# A Small Helical Binder on Ribosomal Protein L7/L12, Replacement by Replacement

A tyrosine, the only aromatic residue in the patch we were aiming at, sat on a helix of the target among serine, methionine, isoleucine and valine. Around that helix, loops added a few more small or greasy side chains and several aspartates. The target was the bacterial 50S ribosomal protein L7/L12, and the sequence may be a single domain of it. The binder was a minibinder of 76 residues, built from four helices. Everything said here about structure and binding was computed, and none of it was measured.

Target sequence: MSTVDLIINHITNQTMTYKMLREFTPFSLSEIKYRIEKNEPVMSVNDLKLDELKKIREVINRLNNLGTKVIVKDVTGEITLEVLNNMIASYEGIAEDTEEIDELMFSDED

Starting binder sequence: PSLRDQILQAYREGASPDATDAELNRVAERIIAIAAASPDPEIQMLAREAKRVLKRFQRKGLDPDSGLRPVIAILL

The two are predicted to dock like this:
């Protein structure tokens, strides 16, 4: 399964940043601190699920508004918010033809 | 080289910032062909699904970069 990953490059407004990440992820504060310190993703979403892509976009926008600098990656490497927006818009276009975005997905099993 | 390495190498070779729509569609088709040549029937099935996804993006006239990404995501 391929993901879009959110990595914190430089944290700003620590209290508000942690509060927001706790709201949008199941991670404890200590897990979030660990991931930031180790440059591991603080949030990862399924690359093929439109609702998940919209959630990580919202988190990115909120982090940017706090001044926290982030890196966004997909299977191809680092991507911009513009690329993520284009992905979402394209998937919305496909879904409008009564085909749900979920039909693009495969279940990855080990 | 692994399937992952072959796919990502094909992406890097063809998907430059200056790539045309036609070039990006050829990259997607090349990546699907790499997977379709695999002897693994599960990978062959994923190649068929990636091809269906690509065809839907092309029918809608959507940006080829946007169609290329789910093709890679399905296969990796």
């Amino acid at each position: 399964m391929s993901t879009v990953d959110l990595i914190i490059n430089h944290i700003t407004n620590q209290t508000m940043t942690y509060k927001m990440l706790r709201e949008f992820t199941p991670f404890s504060l200590s897990e979030i601190k660990y991931r930031i310190e180790k440059n591991e993703p603080v949030m990862s979403v399924n690359d093929l699920k439109l609702d998940e892509l919209k959630k990580i976009r919202e988190v990115i926008n909120r982090l940017n508004n706090l001044g926290t600098k982030v890196i966004v990656k997909d299977v191809t490497g680092e991507i911009t918010l513009e690329v993520l927006n284009n992905m979402i818009a394209s998937y919305e276009g496909i879904a409008e033809d009564t085909e749900e975005i979920d039909e693009l997905m495969f279940s990855d099993e080990d | 080289p692994s399937l992952r390495d072959q796919i990502l190498q094909a992406y890097r070779e063809g998907a430059s910032p200056d790539a045309t729509d036609a070039e990006l569609n050829r990259v997607a088709e090349r990546i699907i062909a790499i997977a379709a040549a695999s002897p693994d029937p599960e990978i062959q099935m994923l190649a068929r699904e990636a091809k269906r996804v690509l065809k839907r993006f092309q029918r809608k006239g959507l940006d080829p970069d946007s169609g290329l990404r789910p093709v890679i995501a399905i296969l990796l």

The tyrosine was the target's Tyr91. In the starting model, binder helix 3 laid Phe57 against Ser90, Tyr91 and Ile94, while Lys60 paired with Asp97. Helix 4 ran past Val83, Met87 and the loops around Leu48 and Val75, and helix 1 reached Thr76 through Tyr11. Each design below was compared with the best one so far, the working design, which at first was the starting binder.

Design 1 was R69L. Arg69, on binder helix 4, formed a salt bridge with the target's Asp74, hydrogen-bonded to Thr76 and lay against Val83 and Met87. Leucine kept some greasy bulk but had no charge. The replacement was predicted to destabilize the complex severely, and the working design stayed as it was. The model no longer settled on one placement of the binder, so new contacts could not be read. The likely reason was the lost charge opposite Asp74.

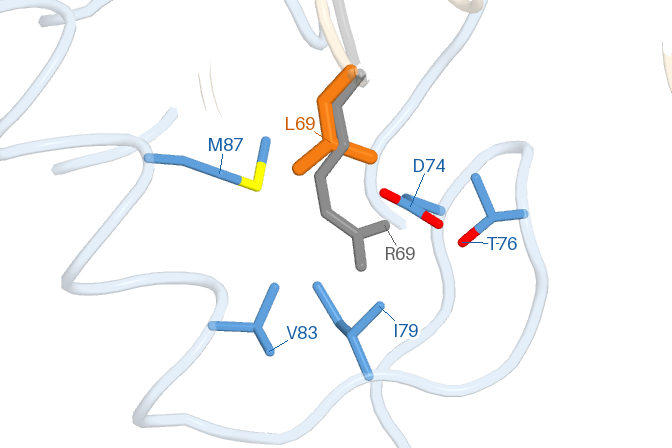
Close-up of R69L laid onto the earlier design's pose, with the old side chain in gray, the new one in orange and the target's Asp74, Thr76, Ile79, Val83 and Met87 in blue. Dashes in these pictures mark polar contacts in a single prediction; some don't hold up in repeat predictions, and the text doesn't count them.

Design 2 was S66L, a little earlier on helix 4. Ser66 hydrogen-bonded to the target's Ser90, and leucine exchanged that small polar group for a larger, greasy one. The result was a predicted loss, plain rather than drastic, and the replacement was dropped. No reliable arrangement emerged for Leu66. Leucine's side chain cannot hydrogen-bond, which probably left Ser90 without its partner.

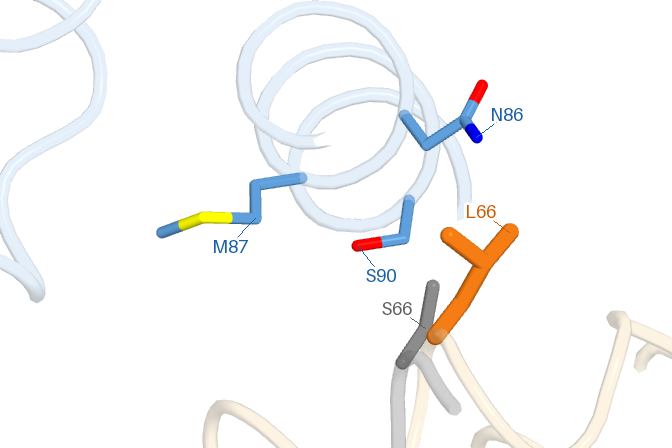
Close-up of S66L with the target's Asn86, Met87 and Ser90.

Design 3, F57K, went to the middle of helix 3, where Phe57 covered Ser90, Tyr91 and Ile94 of the target. Lysine is long and flexible, with a positive charge at its tip. This was predicted to impair binding badly, and Phe57 was retained. The binder's position became uncertain in the model. A charged chain was probably a poor substitute for a ring against Tyr91 and Ile94.

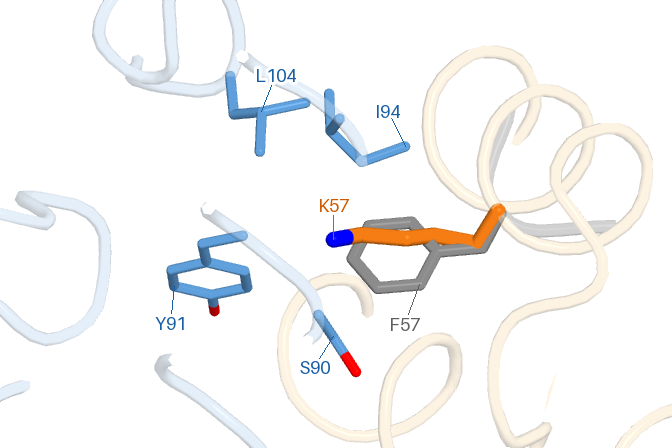
Close-up of F57K laid onto the earlier design's pose, with the target's Ser90, Tyr91, Ile94 and Leu104.

Design 4 returned to helix 4 with R69P. The arginine still had the same role in the working design: charge pairing with the target's Asp74, a hydrogen bond to Thr76, and contact with Val83 and Met87. Proline is short, uncharged and awkward inside a helix. It was predicted to be strongly deleterious, so Arg69 remained. Again no dependable pose was found. As with leucine, the positive charge was gone, and that loss could account for both results.

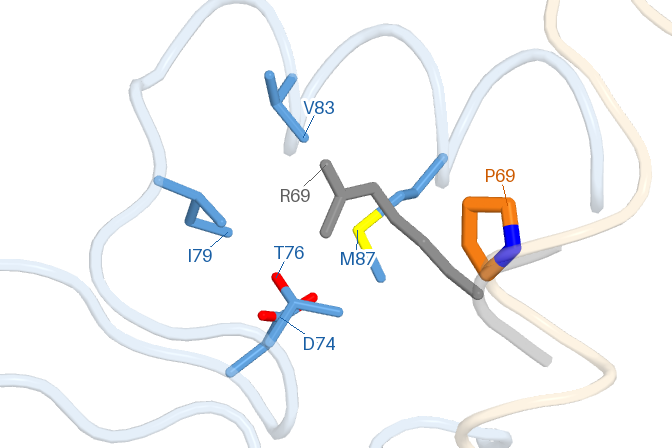
Close-up of R69P laid onto the earlier design's pose, with the target's Asp74, Thr76, Ile79, Val83 and Met87.

Design 5 combined two replacements, Y11S + R56T. Tyr11, on helix 1, rested on the target's Thr76. Arg56, on helix 3, had only marginal contact with Ile94. Both were exchanged for small polar residues. The pair came with a large predicted loss and was not carried forward. The model gave no trustworthy contacts for either new residue. Serine offers far less surface than tyrosine, but the two changes were never separated, so neither could be blamed.

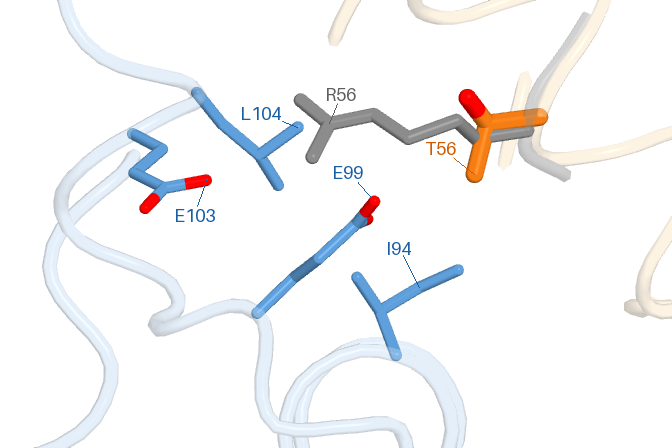
Close-up of R56T laid onto the earlier design's pose, with the target's Ile94, Glu99, Glu103 and Leu104.

Design 6 was F57L, a gentler test of the position facing the target's Ser90, Tyr91 and Ile94. Leucine stayed greasy but gave up the ring. Binding was predicted to be impaired, though less severely than with lysine, and the working design did not change. The placement was too uncertain to show what Leu57 touched. Since leucine and lysine both lack an aromatic ring, its loss was a plausible common cause.

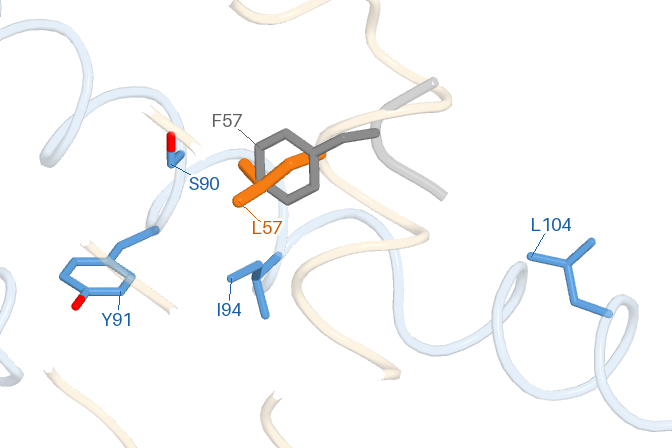
Close-up of F57L with the target's Ser90, Tyr91, Ile94 and Leu104.

Design 7, L76A, trimmed the last residue of the binder. Leu76 sat in a loop and lay against the target's Val75. Alanine left only a stub there. The replacement was predicted to be neutral, and the working design was kept. Ala76 made only slight contact with Ser2 and Val75, which suggested that the leucine's extra bulk had contributed little.

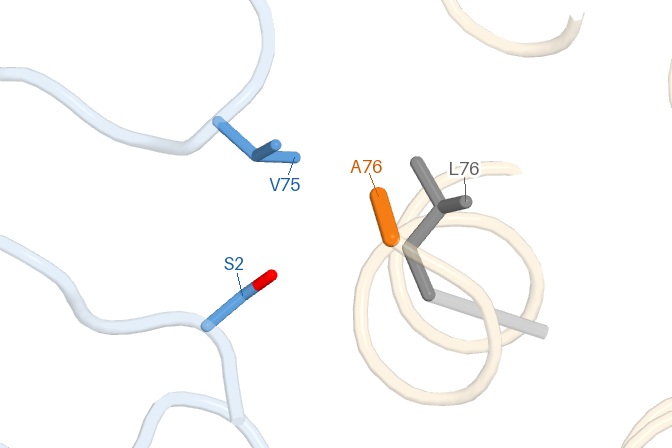
Close-up of L76A with the target's Ser2 and Val75.

Design 8 was Y11H, on helix 1. Tyr11 leaned on the target's Thr76, and histidine put a smaller, more polar ring in its place. This replacement was predicted to improve binding, by a plain margin, and it became the new working design. His11 still rested on Thr76. Elsewhere, binder Leu8 now met Val75, and the side chain of Ser66 gained a hydrogen bond to the backbone of Asn86. The contact at position 11 itself did not explain the gain; those two additions may have helped.

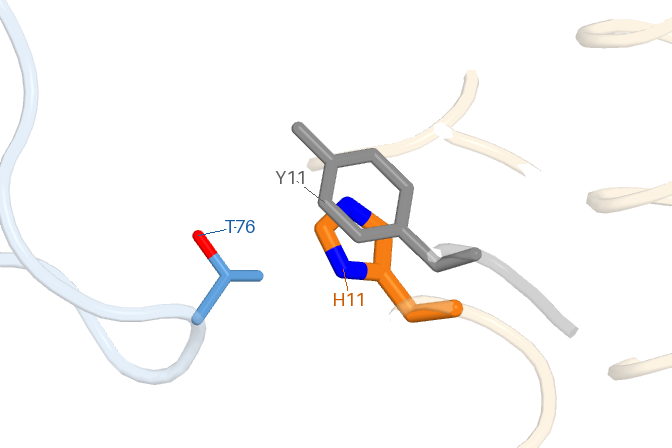
Close-up of Y11H with the target's Thr76.

Design 9 paired K55E + I72K. Lys55, on helix 3, had no steady contact with the target, whereas Ile72, on helix 4, lay against Val75. One replacement reversed a charge, and the other put a charge where a greasy side chain had been. Together they were predicted to destabilize the complex greatly, and neither was kept. The model lost a consistent pose. Charge beside Val75 was a reasonable suspect, but K55E was not tested alone.

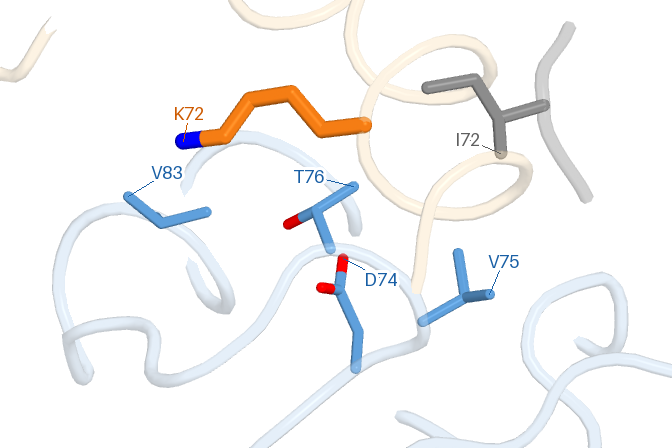
Close-up of I72K laid onto the earlier design's pose, with the target's Asp74, Val75, Thr76 and Val83.

Design 10 joined L8V + R69F. Leu8, on helix 1, touched the target's Val75; Arg69 held its salt bridge with Asp74, its hydrogen bond to Thr76 and its contacts with Val83 and Met87. Valine was a modest trim, while phenylalanine exchanged charge for an aromatic ring. The outcome was a severe predicted loss, and both were discarded. Neither new side chain could be placed reliably. Phenylalanine, like leucine and proline before it, cannot pair with Asp74, though the share due to L8V remained unknown.

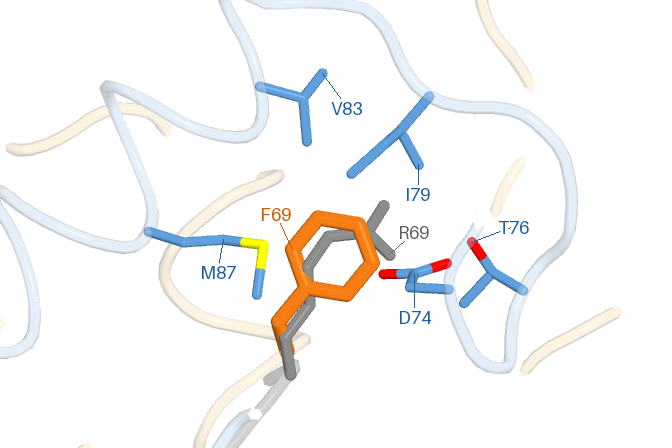
Close-up of R69F with the target's Asp74, Thr76, Ile79, Val83 and Met87.

Design 11 was H11L + R52L. His11 rested on the target's Thr76, and Arg52, on helix 3, formed a salt bridge with Glu109 and lay along it. Two leucines took their places. The combination was predicted to be highly deleterious, so His11 and Arg52 stayed. No stable picture of the new contacts came out of the model. Leucine cannot pair with Glu109, but the test did not show which replacement did the damage.

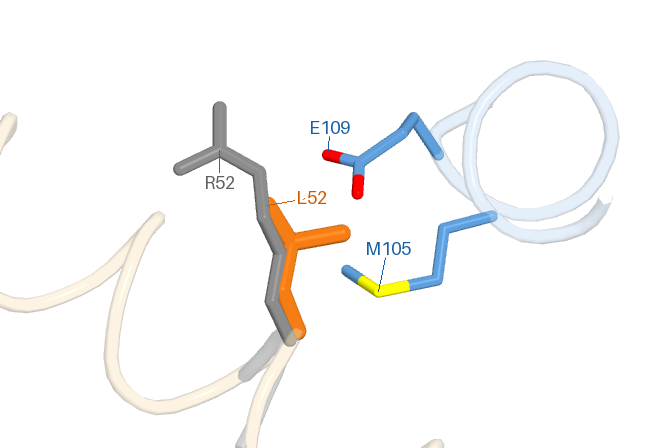
Close-up of R52L laid onto the earlier design's pose, with the target's Met105 and Glu109.

Design 12 brought K55R + S66D. Lys55 still had no steady target contact. Ser66 used its side chain to hydrogen-bond to Ser90 and to the backbone of Asn86. Arginine preserved the charge at 55; aspartate introduced a negative one at 66. A large predicted loss followed, and the working design was left alone. The binder could not be positioned with confidence. Aspartate is larger than serine and charged, which may have suited this spot poorly, but the effects were not separated.

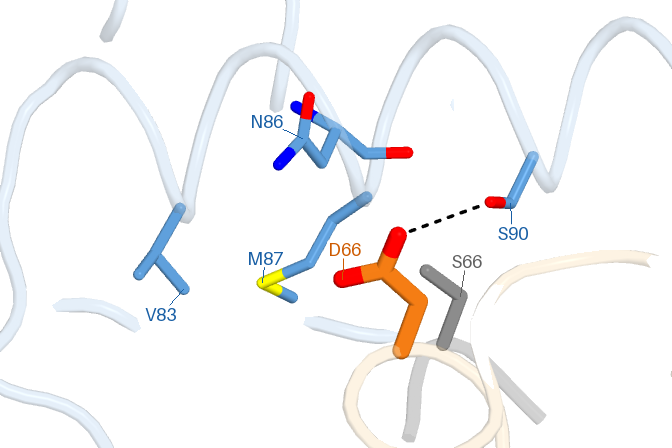
Close-up of S66D with the target's Val83, Asn86, Met87 and Ser90.

Design 13 was A33E + P70R. Ala33, on helix 2, touched nothing steadily on the target, and Pro70, on helix 4, lay against Tyr91. Both positions received a charged residue. The pair was predicted to stabilize the complex by a wide margin and became the new working design. Arg70 kept its place against Tyr91, also lay on Leu48 and hydrogen-bonded to that residue's backbone. Ser66 exchanged its bond to Ser90 for one to the backbone of Met87, and Ile72 lost Val75. Glu33 still touched nothing steadily. The contacts pointed to Arg70, although no design tested it alone.

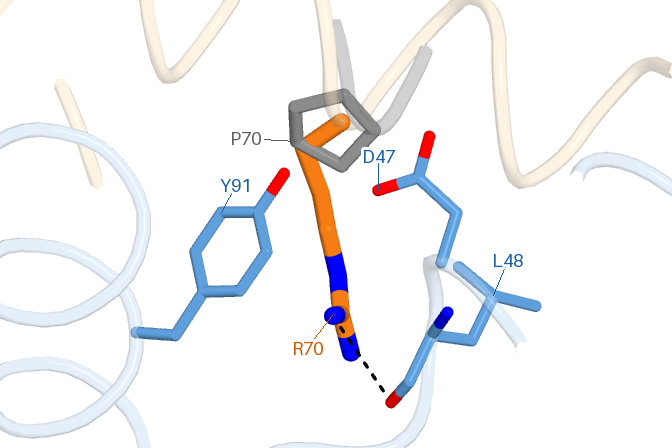
Close-up of P70R with the target's Asp47, Leu48 and Tyr91.

Design 14 was D65R, at the start of helix 4, where Asp65 only grazed the target's Val83. Arginine reversed the charge. The replacement was predicted to impair binding severely, and Asp65 was kept. Arg65 found no steady partner, Leu62 came away from Ser90, and Ser66 lost its hydrogen bond to the backbone of Met87. The longer, oppositely charged side chain may have disturbed these neighbors.

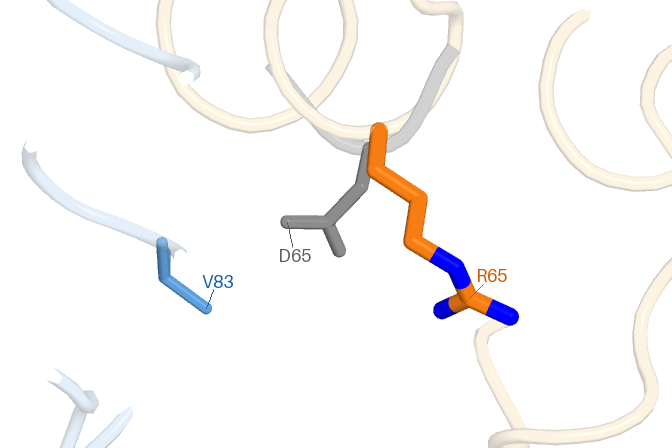
Close-up of D65R with the target's Val83.

Design 15 turned to the loop before helix 4 with L62D. Leu62 lay against the target's Ser90 and Ile94, and aspartate offered a shorter, charged side chain. The model returned a plain predicted loss, so the leucine stayed. Asp62 did hydrogen-bond to Ser90 and remained against it, but contact with Ile94 was gone. The new polar bond probably did not make up for the lost greasy contact.

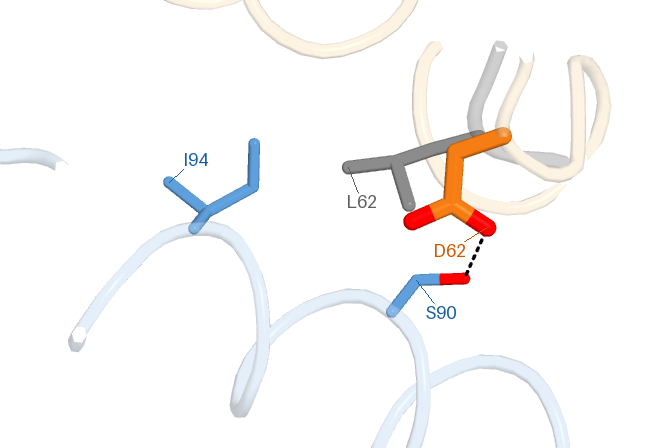
Close-up of L62D with the target's Ser90 and Ile94.

Design 16, L76F, went back to the end of the chain. Leu76 lay on the target's Val75, and its backbone hydrogen-bonded to the backbone of Met1. Phenylalanine enlarged the side chain. No meaningful change in binding was predicted, and the working design stood. The backbone bond and the contact with Val75 both survived, and Phe76 also reached Ser2. That extra contact seemed to add little.

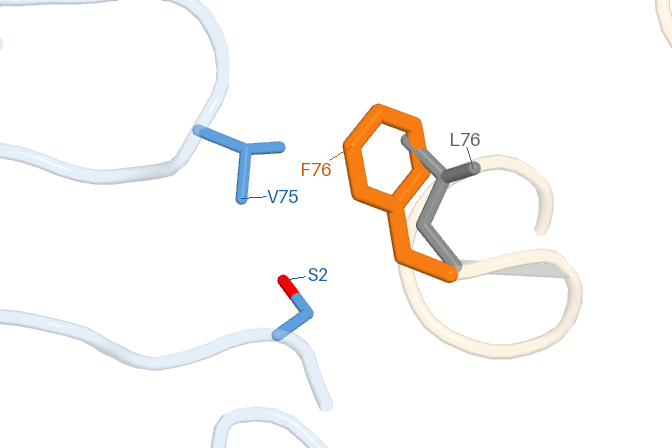
Close-up of L76F with the target's Ser2 and Val75.

Design 17 combined L62I + A73L. Leu62 covered the target's Ser90 and Ile94, while Ala73, on helix 4, fitted against Asp47 and Leu48. The first replacement only reshaped a greasy side chain; the second made a small one larger. The pair was predicted to be strongly deleterious and was rejected. Ile62 kept both contacts, but Leu73 kept only Asp47. Ser66 lost its bonds to the backbones of Asn86 and Met87, and Arg70 lost its bond to Leu48, while Ile72 gained Thr76. Extra bulk at 73 may have shifted helix 4, though the two were not tested separately.

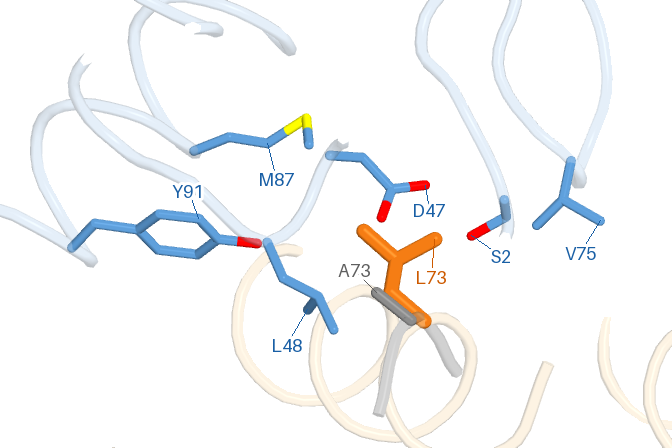
Close-up of A73L with the target's Ser2, Asp47, Leu48, Val75, Met87 and Tyr91.

Design 18 was L8E, on helix 1, where Leu8 lay against the target's Val75. Glutamate exchanged a greasy side chain for a negatively charged one. It was predicted to destabilize the complex by a large margin, and Leu8 remained. The model offered no dependable pose. A charge facing Val75 was probably unfavorable, and Asp74 next door carries the same sign.

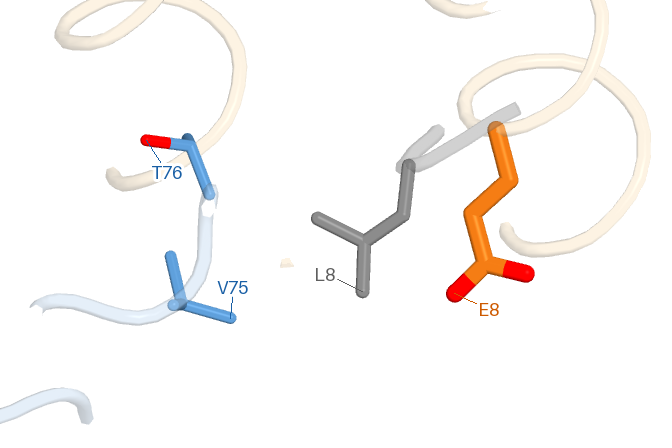
Close-up of L8E with the target's Val75 and Thr76.

The best design overall was therefore the thirteenth, which carried Y11H, A33E and P70R. It was predicted to bind far better than the starting binder, with a confidently modelled interface.

Final binder sequence: PSLRDQILQAHREGASPDATDAELNRVAERIIEIAAASPDPEIQMLAREAKRVLKRFQRKGLDPDSGLRRVIAILL

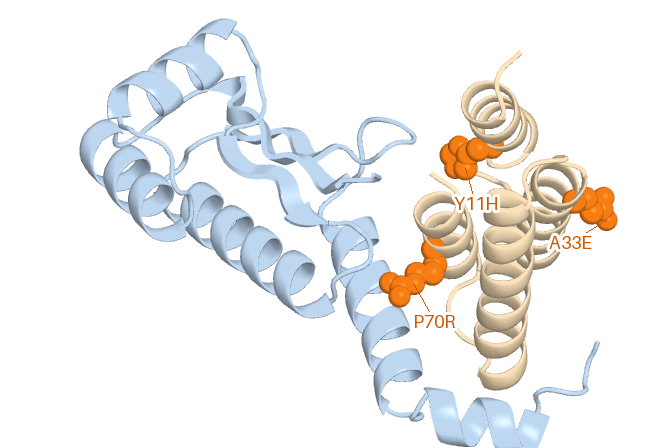
The whole final complex, with the target in pale blue, the binder in pale orange and the side chains that differ from the start as orange spheres.

What did this target want from a binder? Above all, the predictions favored a positive charge at binder position 69, facing Asp74 and Thr76. Leucine and proline each failed there alone, and phenylalanine failed in a pair. Position 57 called for an aromatic ring against Ser90, Tyr91 and Ile94: leucine was predicted to be worse, and lysine worse still. Position 66 favored a small, neutral, hydrogen-bonding side chain beside the Asn86 to Ser90 stretch. Leucine cost predicted affinity there, and aspartate did so only in company with K55R.

Greasy contacts mattered at the edges. Leu8 suited Val75, where glutamate was predicted to be very harmful, and Leu62 suited Ser90 and Ile94 better than aspartate did. Isoleucine at 62 remained unresolved, since it was tried only with A73L. That same pair advised caution about enlarging Ala73 near Asp47 and Leu48. Position 76 was forgiving, as both alanine and phenylalanine were neutral.

Position 11 favored histidine over tyrosine against Thr76, for reasons the contacts left open. Arginine at 70, reaching Leu48 and Tyr91, looked like a useful addition, with the reservation that it arrived alongside A33E. In the final model, Arg56 paired with Asp102 and Lys60 with Asp97. Lys60 was never varied and Arg56 only in a pair, so keeping both was a sensible default, not a tested rule.

The things to avoid were uncharged residues opposite Asp74, charge against Val75 or in place of Phe57, and a reversed charge at position 65, even though Asp65 barely met the target. For a next round, the predictions favored leaving positions 57, 66 and 69 alone, and testing P70R and A33E separately.